# Tuning a nanobody against a YdhG-like domain

A tyrosine sits in a loop of a bacterial YdhG-like domain-containing protein, beside strand residues that offer ring and hydrocarbon surfaces and a separate loop bearing lysines. This site was the target for a nanobody (VHH) of 126 residues. All structures and binding effects described here were computed, and none was measured in a laboratory.

Target sequence: MSLTTVDQYLETCPQERLPILNQVRQTIKEALPDAEECIKYGIPTYYQQQNLVHFSNAKTHLGFYPTPEGIIHFAKQFSPYKTSKGAVQFPFNQEIPYDLIREVSLWRLTEVKKGL

Starting nanobody: QVQLQESGGGLVAAGGSLRLSCAASGNIDDIQVTGWYRQAPGKERELVASIYFNGYTEYADSVKGRFTISRDNAKNTVYLAMASLKPEDTAVYYCAADEALIDFPVARSSGAFDYWGQGTQVTVSS

This is the structural model for those sequences.
């Protein structure tokens, strides 16, 4: 597939999903104004010196990928959700936690900048 | 825990084809990436193909156009279809998987993945 932009990714998503996905996108862009928005692994990716966060539209949940370190750091805040080593699932049948997404995104940038 | 079992290796003439299988069992719902590594005698392991949770695939340049990675979710099995095989493809092939997304270039020359199969030998005769 030749998806290279988040706009193109969203064009492949069901129309009914777009309000949520656009809000997720906007939340991350506001938290990370200097990050490059691109496609990695076939999904929306925010990059500044390293991959910061990704998100994906799954059938029944928003996939959010804050890195394994992010999953560990935010384990308490992620406790209501299904998590794995590098991903957390936010079900679409519940309110998407935009403030948590913002907080995690900001935290990722802070961690990457510490390595400078 | 995740268990990975490879099969389908063997001896094949140059120009021939083989299909490797990697059956996964255990707590597999959280796997985000599955890949095939190979290790030729005296060389480091190298990642040759990956397939992600969403079906996205990546390949090493040395196998592009000849190898195809695919997944059958009903069987929890990942395949590596190898065509136009060359003697330099001779190696032990390992299935590996991880619960996090891993950049292909970062994983290329090392075993960055948490779960590994036992390996299957592919030998390509000239």
């Amino acid at each position: 597939m030749s998806l290279t932009t988040v706009d193109q990714y969203l064009e492949t998503c069901p129309q009914e999903r777009l309000p949520i996905l656009n809000q997720v996108r906007q939340t991350i862009k506001e938290a990370l104004p200097d990050a490059e928005e691109c496609i990695k692994y076939g999904i929306p990716t925010y990059y500044q010196q390293q991959n910061l966060v990704h998100f994906s539209n799954a059938k029944t949940h928003l996939g959010f990928y804050p890195t394994p370190e992010g999953i560990i750091h935010f384990a308490k805040q992620f406790s209501p959700y299904k998590t794995s080593k590098g991903a957390v699932q936010f079900p679409f049948n519940q309110e998407i936690p935009y403030d948590l997404i913002r907080e995690v995104s900001l935290w990722r940038l802070t961690e990457v900048k510490k390595g400078l | 825990q995740v268990q990975l079992q490879e099969s389908g290796g063997g001896l094949v003439a140059a120009g021939g084809s083989l299909r490797l299988s990697c059956a996964a069992s255990g707590n597999i719902d959280d796997i985000q990436v599955t890949g095939w590594y190979r290790q030729a005698p005296g060389k480091e392991r190298e990642l040759v193909a990956s397939i992600y949770f969403n079906g996205y695939t990546e390949y090493a340049d040395s196998v592009k156009g000849r190898f195809t990675i695919s997944r059958d979710n009903a069987k929890n099995t990942v395949y590596l279809a190898m065509a136009s095989l060359k003697p330099e493809d001779t190696a032990v092939y390992y299935c590996a998987a991880d619960e996090a997304l891993i950049d292909f270039p970062v994983a290329r020359s090392s075993g960055a993945f948490d779960y590994w199969g036992q390996g299957t030998q592919v030998t390509v005769s000239s």

Numbering is sequential along each chain and follows no antibody scheme. In the starting model, the nanobody's CDR2 and CDR3 gathered around that tyrosine, target Y41. Nanobody D30 in CDR1 formed a salt bridge with target K82, while D98 and D114 in CDR3 paired with target K85.

Every substitution was made in the nanobody. Each trial built on the current lead, meaning the best design so far, which at first was the starting sequence.

## Trial 1: Y56P and L101W

Y56 in CDR2 rested against target Y41 and G42, while L101 in CDR3 lay against target Y41, H54 and Y65. With Y56P and L101W, binding was expected to fall far below that of the current lead, which was kept.

The variant could not be placed reliably on the target. Proline may have distorted CDR2, or tryptophan may have been too bulky, but the pairing left these possibilities unresolved.

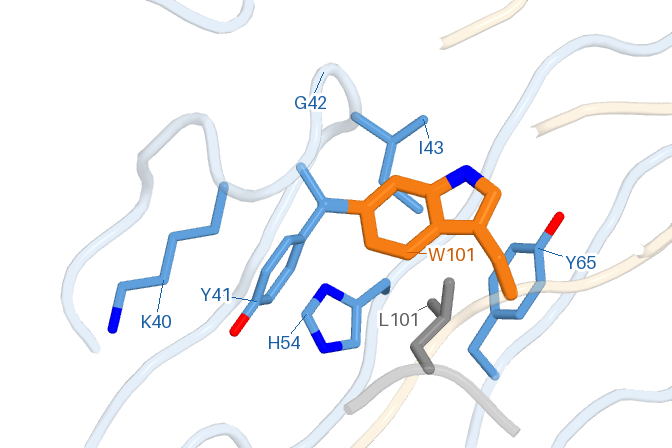
L101W with target K40, Y41, G42, I43, H54 and Y65, showing the old side chain in gray, the new one in orange and target residues in blue. Only one of the repeated predictions is pictured each time, with dashes for its possible hydrogen bonds; the discussion ignores those that don't recur across predictions.

## Trial 2: D98Y

D98 leaned against target K85 and formed a salt bridge with it. According to the prediction, D98Y bound worse than the current lead, so it was dropped.

The tyrosine only grazed target P68 and K85, and the bridge from nanobody D30 to target K82 also disappeared. A neutral ring was probably a poor replacement for a carboxylate facing a lysine.

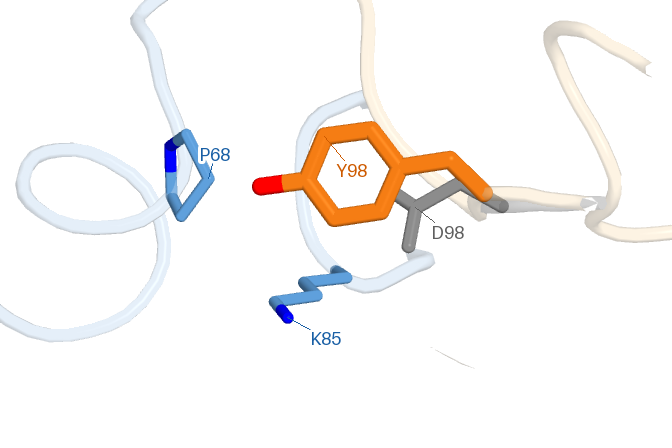
D98Y with target P68 and K85.

## Trial 3: D30E

D30 paired with target K82 and touched S84. Judged against the current lead, D30E left predicted binding about the same and was not adopted.

Glutamate kept both interactions. It carries the same charge on a longer arm, a difference that a flexible lysine could plausibly absorb.

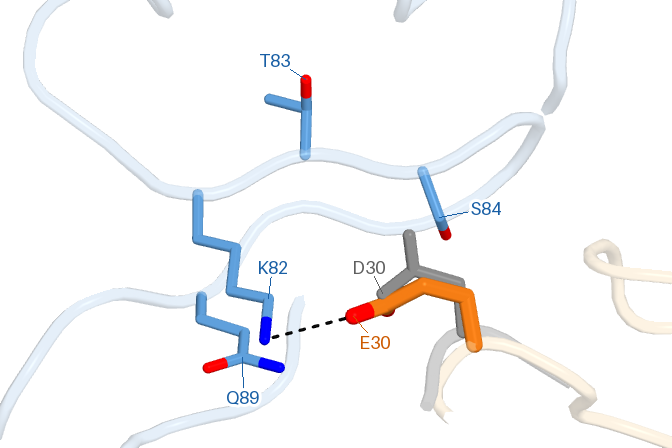
D30E with target K82, T83, S84 and Q89.

## Trial 4: I102L

I102 in CDR3 just brushed target Y41. With I102L, binding was expected to decrease, and the current lead stayed.

The backbone at position 102 gained a hydrogen bond to Y41, so the contacts did not explain the decline. Isoleucine branches closer to the backbone than leucine does, which may have mattered for loop shape.

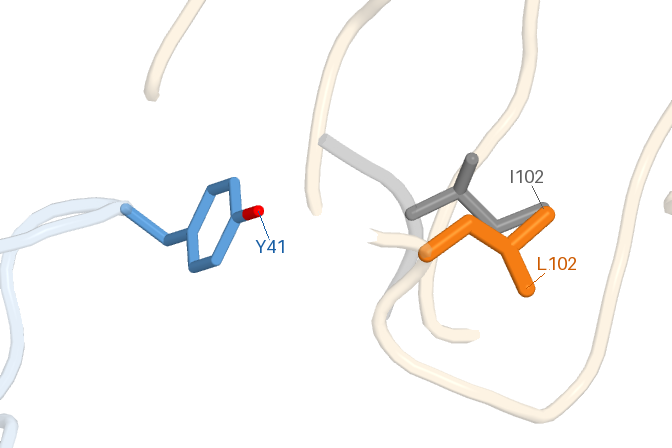
I102L with target Y41.

## Trial 5: Q32L

Q32 in CDR1 made only glancing contact with target Y65, S84 and A87. The prediction had Q32L binding better than the current lead, and it was carried forward.

Leucine settled against Y65, likely because a hydrocarbon side chain suited the ring better than a polar amide did. Nanobody E99 also gained a backbone-to-backbone hydrogen bond with target G86. Meanwhile, nanobody D98 loosened its packing against target K85, and D103 lost a hydrogen bond to target Y41.

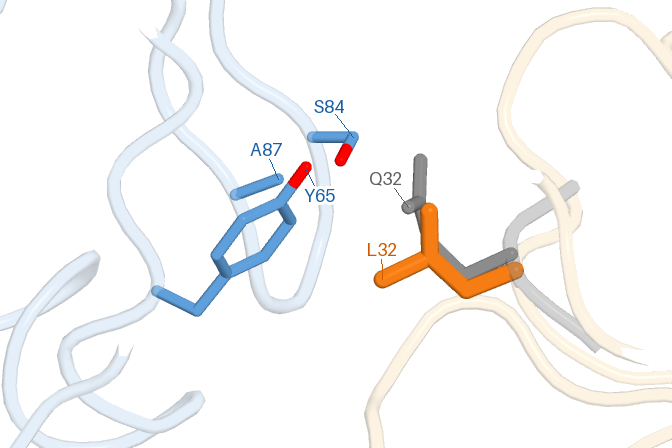
Q32L with target Y65, S84 and A87.

## Trial 6: A100I and F104G

In CDR3, A100 nestled against target P68 and K85, while F104 had no lasting target contact. Compared with the current lead, A100I with F104G diminished predicted binding, and neither was kept.

Isoleucine touched the same residues, but the nanobody lost both the D98 bridge to target K85 and the E99 backbone bond to target G86. Extra bulk may have displaced these neighbors, or glycine may have slackened the loop.

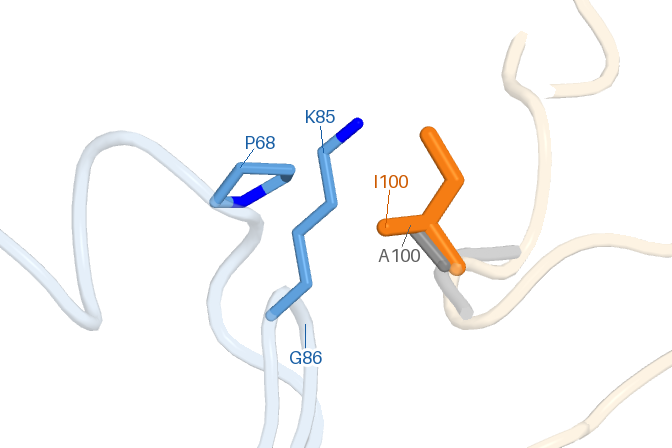
A100I with target P68, K85 and G86.

## Trial 7: L101F and S110E

L101 lay against target Y41, H54 and Y65, whereas S110, further along CDR3, made no consistent contact. With L101F and S110E, binding was expected to increase, and this variant became the current lead.

Phenylalanine kept leucine's partners and also reached target I43, while E110 remained uninvolved. Nanobody F53 withdrew from target I43 and Y65, and D103 regained a hydrogen bond to target Y41. A flat ring plausibly suited this aromatic patch, although this trial alone could not apportion the credit.

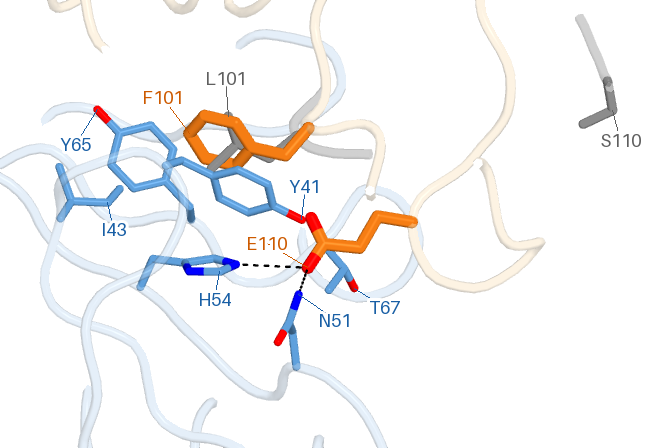
L101F and S110E with target Y41, I43, N51, H54, Y65 and T67.

## Trial 8: N54Q

N54 in CDR2 hydrogen-bonded to the backbone of target Y41. According to the prediction, N54Q bound worse than the current lead, and it was discarded.

Glutamine lost that bond and lay against target I43, which nanobody F53 also touched again. The added methylene probably carried the amide past its partner, since a backbone cannot adjust as freely as a side chain.

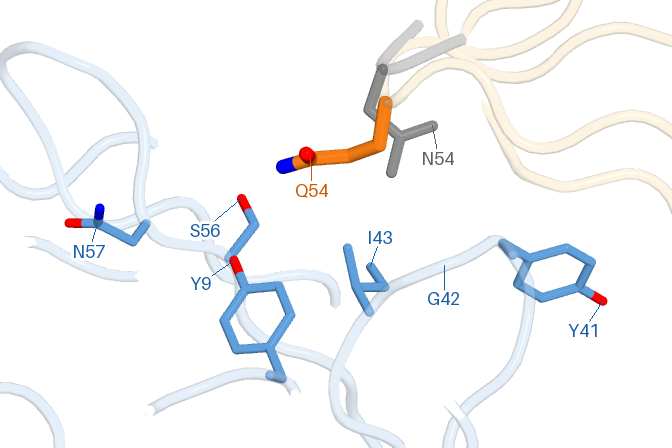
N54Q with target Y9, Y41, G42, I43, S56 and N57.

## Trial 9: D98T and E99R

D98 bridged to target K85, while E99 rested against K85 and bonded through its backbone to G86. Judged against the current lead, D98T with E99R greatly reduced predicted binding, so the pair was rejected.

Threonine found no stable partner. Position 99 instead made a backbone hydrogen bond to target S84, and nanobody D103 gained a bond to target N51. Removing two negative charges and adding a positive one beside a lysine was the likely cost.

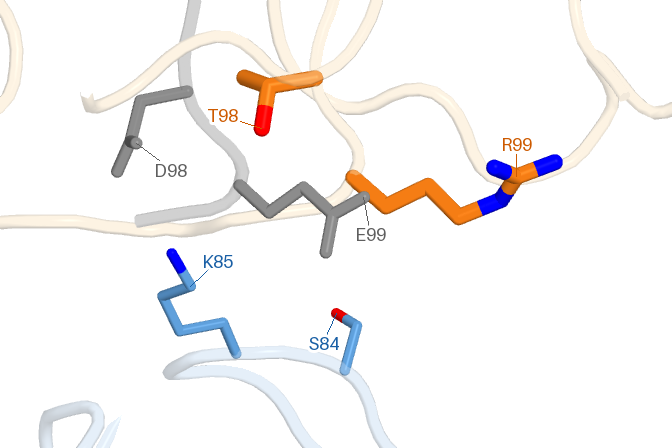
E99R and D98T with target S84 and K85.

## Trial 10: S109P

S109 in CDR3 had no persistent contact with the target. With S109P, binding was expected to stay roughly level with the current lead, which remained in place.

Proline also stayed clear of the target, though nanobody D103 picked up a hydrogen bond to target N51. This part of the loop apparently tolerated a stiffer backbone without profiting from it.

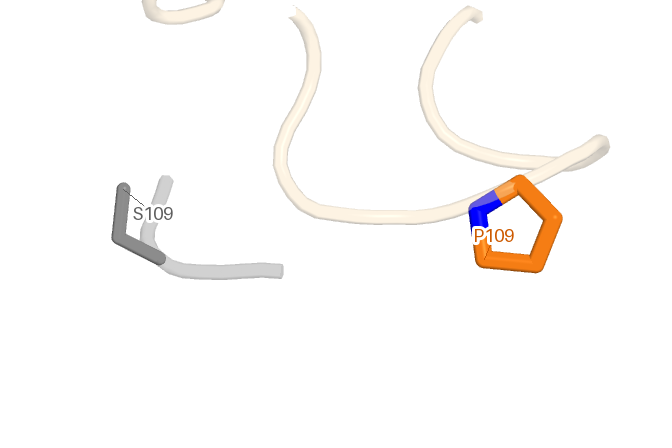
S109P, with the old binder laid onto the new pose and no target residue close enough to be drawn.

## Trial 11: F101L

F101 touched target Y41, I43, H54 and Y65, and F101L restored the original residue while leaving E110 in place. The prediction had this variant binding worse than the current lead, so phenylalanine stayed.

Leucine no longer reached I43. Nanobody F53 returned to target I43 and Y65, and D103 gained a backbone bond to target Y41, but these did not compensate. This reversal isolated position 101 and supported the ring as a source of the gain in trial 7.

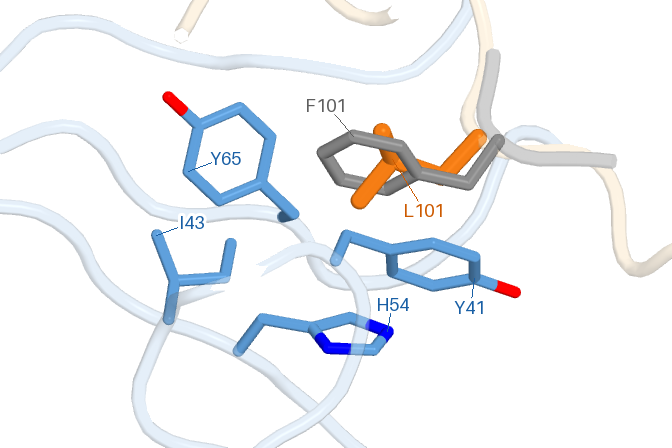
F101L with target Y41, I43, H54 and Y65.

## Trial 12: D98N and F101G

D98 supplied a salt bridge to target K85, and F101 occupied the aromatic patch. Relative to the current lead, D98N with F101G sharply lowered predicted binding and was set aside.

No dependable binding arrangement emerged. Asparagine removed the charge and glycine removed the whole side chain, probably weakening both regions at once.

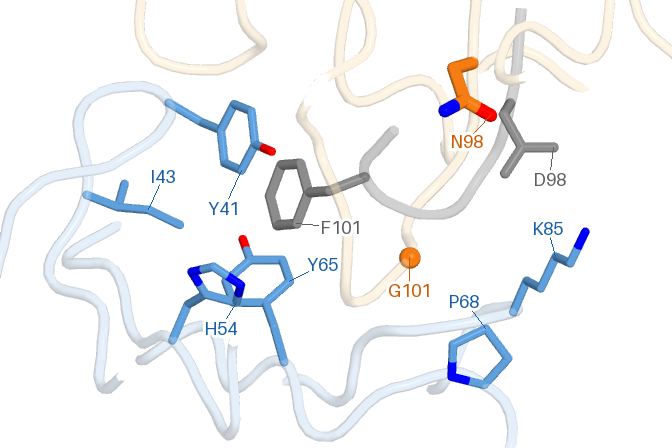
F101G and D98N with target Y41, I43, H54, Y65, P68 and K85.

## Trial 13: P105S and R108G

Neither P105 nor R108 in CDR3 touched the target consistently. With P105S and R108G, binding was expected to increase, and the variant became the current lead.

Serine only skimmed target Y47, Q49 and Q50, and glycine made no steady contact. However, nanobody I102 gained a backbone hydrogen bond to target Y41. Nanobody D103 gave up its bond to Y41, settling against target N51 and bonding to its backbone. A more flexible loop may have allowed this shift, but neither substitution was tested alone.

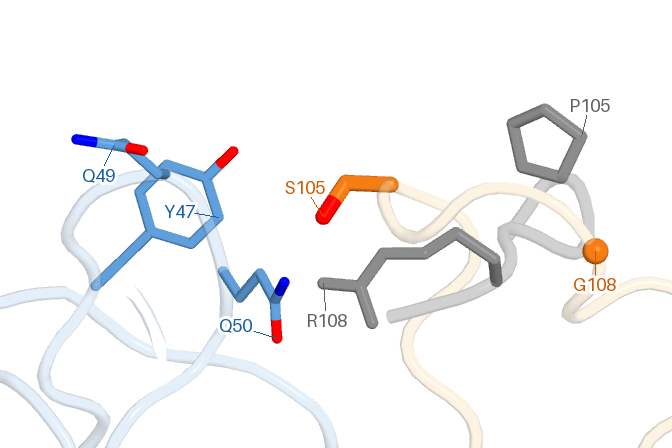
P105S and R108G with target Y47, Q49 and Q50, the old binder laid onto the new pose.

## Trial 14: E99Y and D103R

E99 lay along target K85 and shared a backbone bond with G86, while D103 held target N51. According to the prediction, E99Y with D103R bound far worse than the current lead, and both were dropped.

Tyrosine still touched K85 but lost the G86 bond. Arginine left N51 for a salt bridge with target E69, and nanobody F53 regained contact with target Y65. The new interactions apparently could not offset the lost backbone bonds and negative charges.

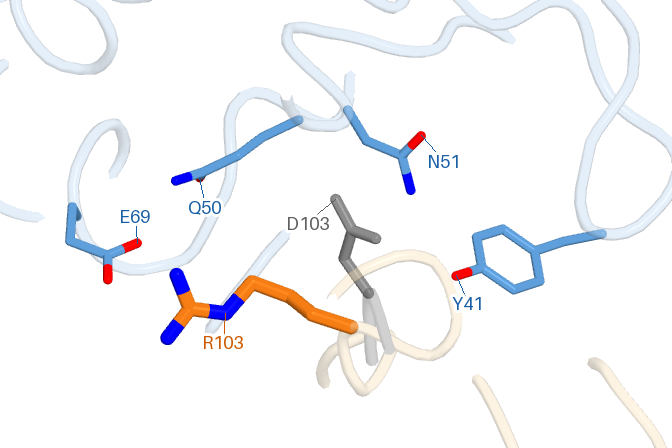
D103R with target Y41, Q50, N51 and E69.

## Trial 15: Y56N

Y56 covered target Y41 and G42. Judged against the current lead, Y56N caused a large drop in predicted binding and was not retained.

The model gave no trustworthy placement for this variant. Glycine leaves its backbone exposed for a broad ring to lie against, a role that a small amide probably could not fill. Losing this ring might also have accounted for trial 1.

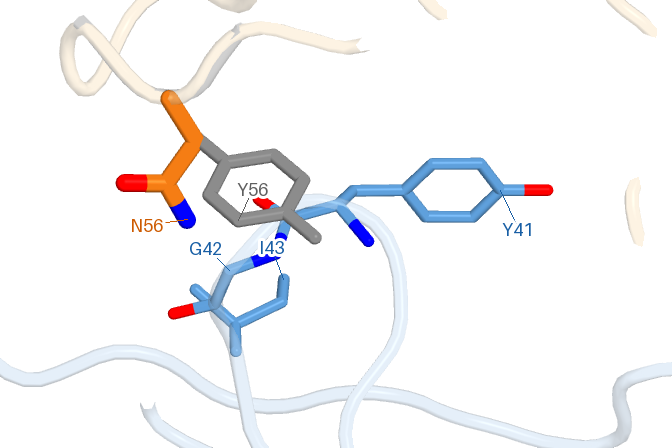
Y56N with target Y41, G42 and I43, the variant laid onto the earlier design's pose.

## Trial 16: N54L and I102N

N54 bonded to the backbone of target Y41, and the backbone of I102 bonded to the same residue. With N54L and I102N, binding was expected to decrease steeply, leaving the current lead unchanged.

Leucine, whose side chain cannot hydrogen-bond, rested on target G42, while asparagine hardly reached Y41. Nanobody D103 also loosened against target N51. Added contacts from nanobody D98 and A112 to target K85 seemingly could not repay the lost bonds around Y41.

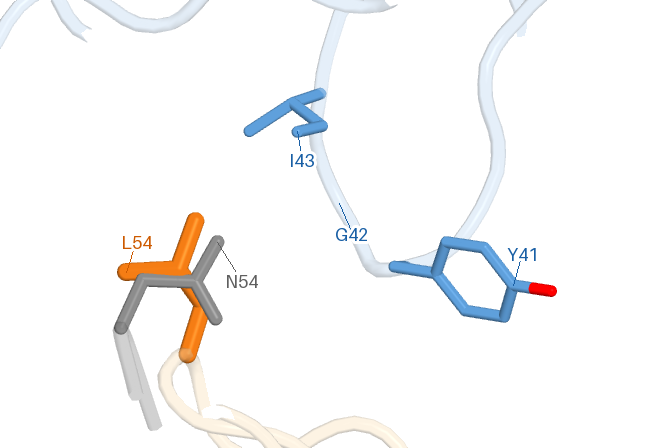
N54L with target Y41, G42 and I43.

## Trial 17: A100S and F101L

A100 sat against target P68 and K85, and F101 against Y41, I43, H54 and Y65. The prediction had A100S with F101L binding worse than the current lead, so neither was kept.

Serine preserved alanine's contacts, while leucine again missed I43 and nanobody F53 returned to target Y65. Since F101L alone had lowered predicted binding, serine's own effect remained unclear.

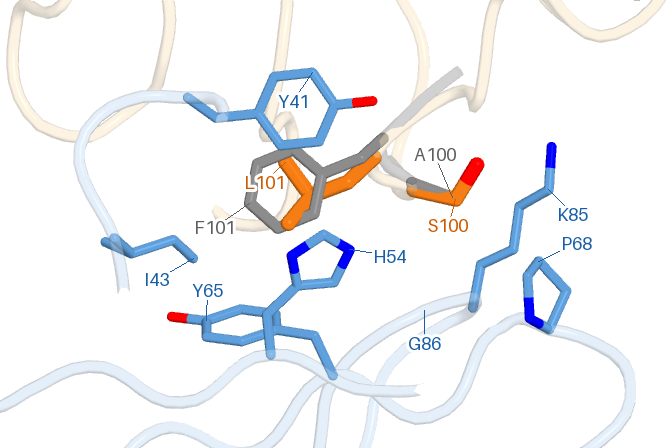
F101L and A100S with target Y41, I43, H54, Y65, P68, K85 and G86.

## The final design

The best design came from trial 13 and carried Q32L, L101F, P105S, R108G and S110E. It was predicted to bind far better than the starting nanobody, with a confidently modelled interface. In that model, nanobody V106 touched target Q50, and D30 still met target S84 but no longer bridged to K82.

Final nanobody: QVQLQESGGGLVAAGGSLRLSCAASGNIDDILVTGWYRQAPGKERELVASIYFNGYTEYADSVKGRFTISRDNAKNTVYLAMASLKPEDTAVYYCAADEAFIDFSVAGSEGAFDYWGQGTQVTVSS

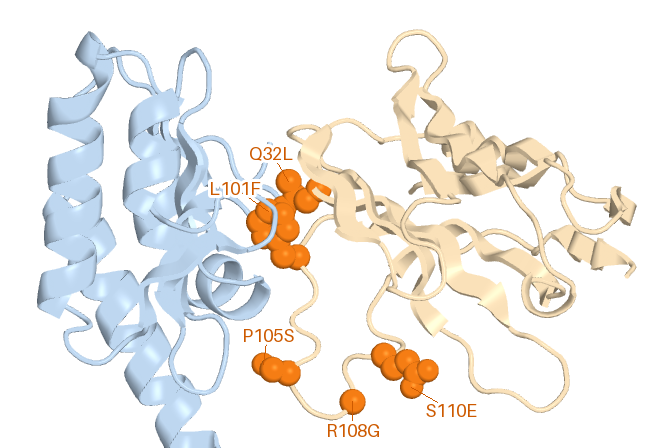
The whole final complex, with the target in pale blue, the binder in pale orange and side chains that differ from the start as orange spheres.

## What this target wants from a binder

The predictions favored surrounding target Y41 and its neighbors with rings and nonpolar groups. Nanobody Y52 and Y56 lay against Y41, F53 met I43, and L32 met Y65. At nanobody position 101, phenylalanine spanned the patch better than leucine. The short amide of N54 suited the backbone of target Y41, and isoleucine was preferred to leucine at 102.

Opposite target K85, the models favored acidic side chains, with nanobody D98 and D114 forming salt bridges and E99 alongside. Alanine at 100 and an aspartate at 103, facing target N51, were never bettered, though they were changed only in pairs. Nanobody positions 30 and 109 tolerated the substitutions tried, and S105 with G108 helped as a pair, perhaps by freeing CDR3.

The predictions argued against removing the ring at 56, shrinking 101, lengthening 54 or neutralizing 98. New contacts alone were no guarantee of better predicted binding, particularly when they came at the expense of interactions around target Y41 and K85.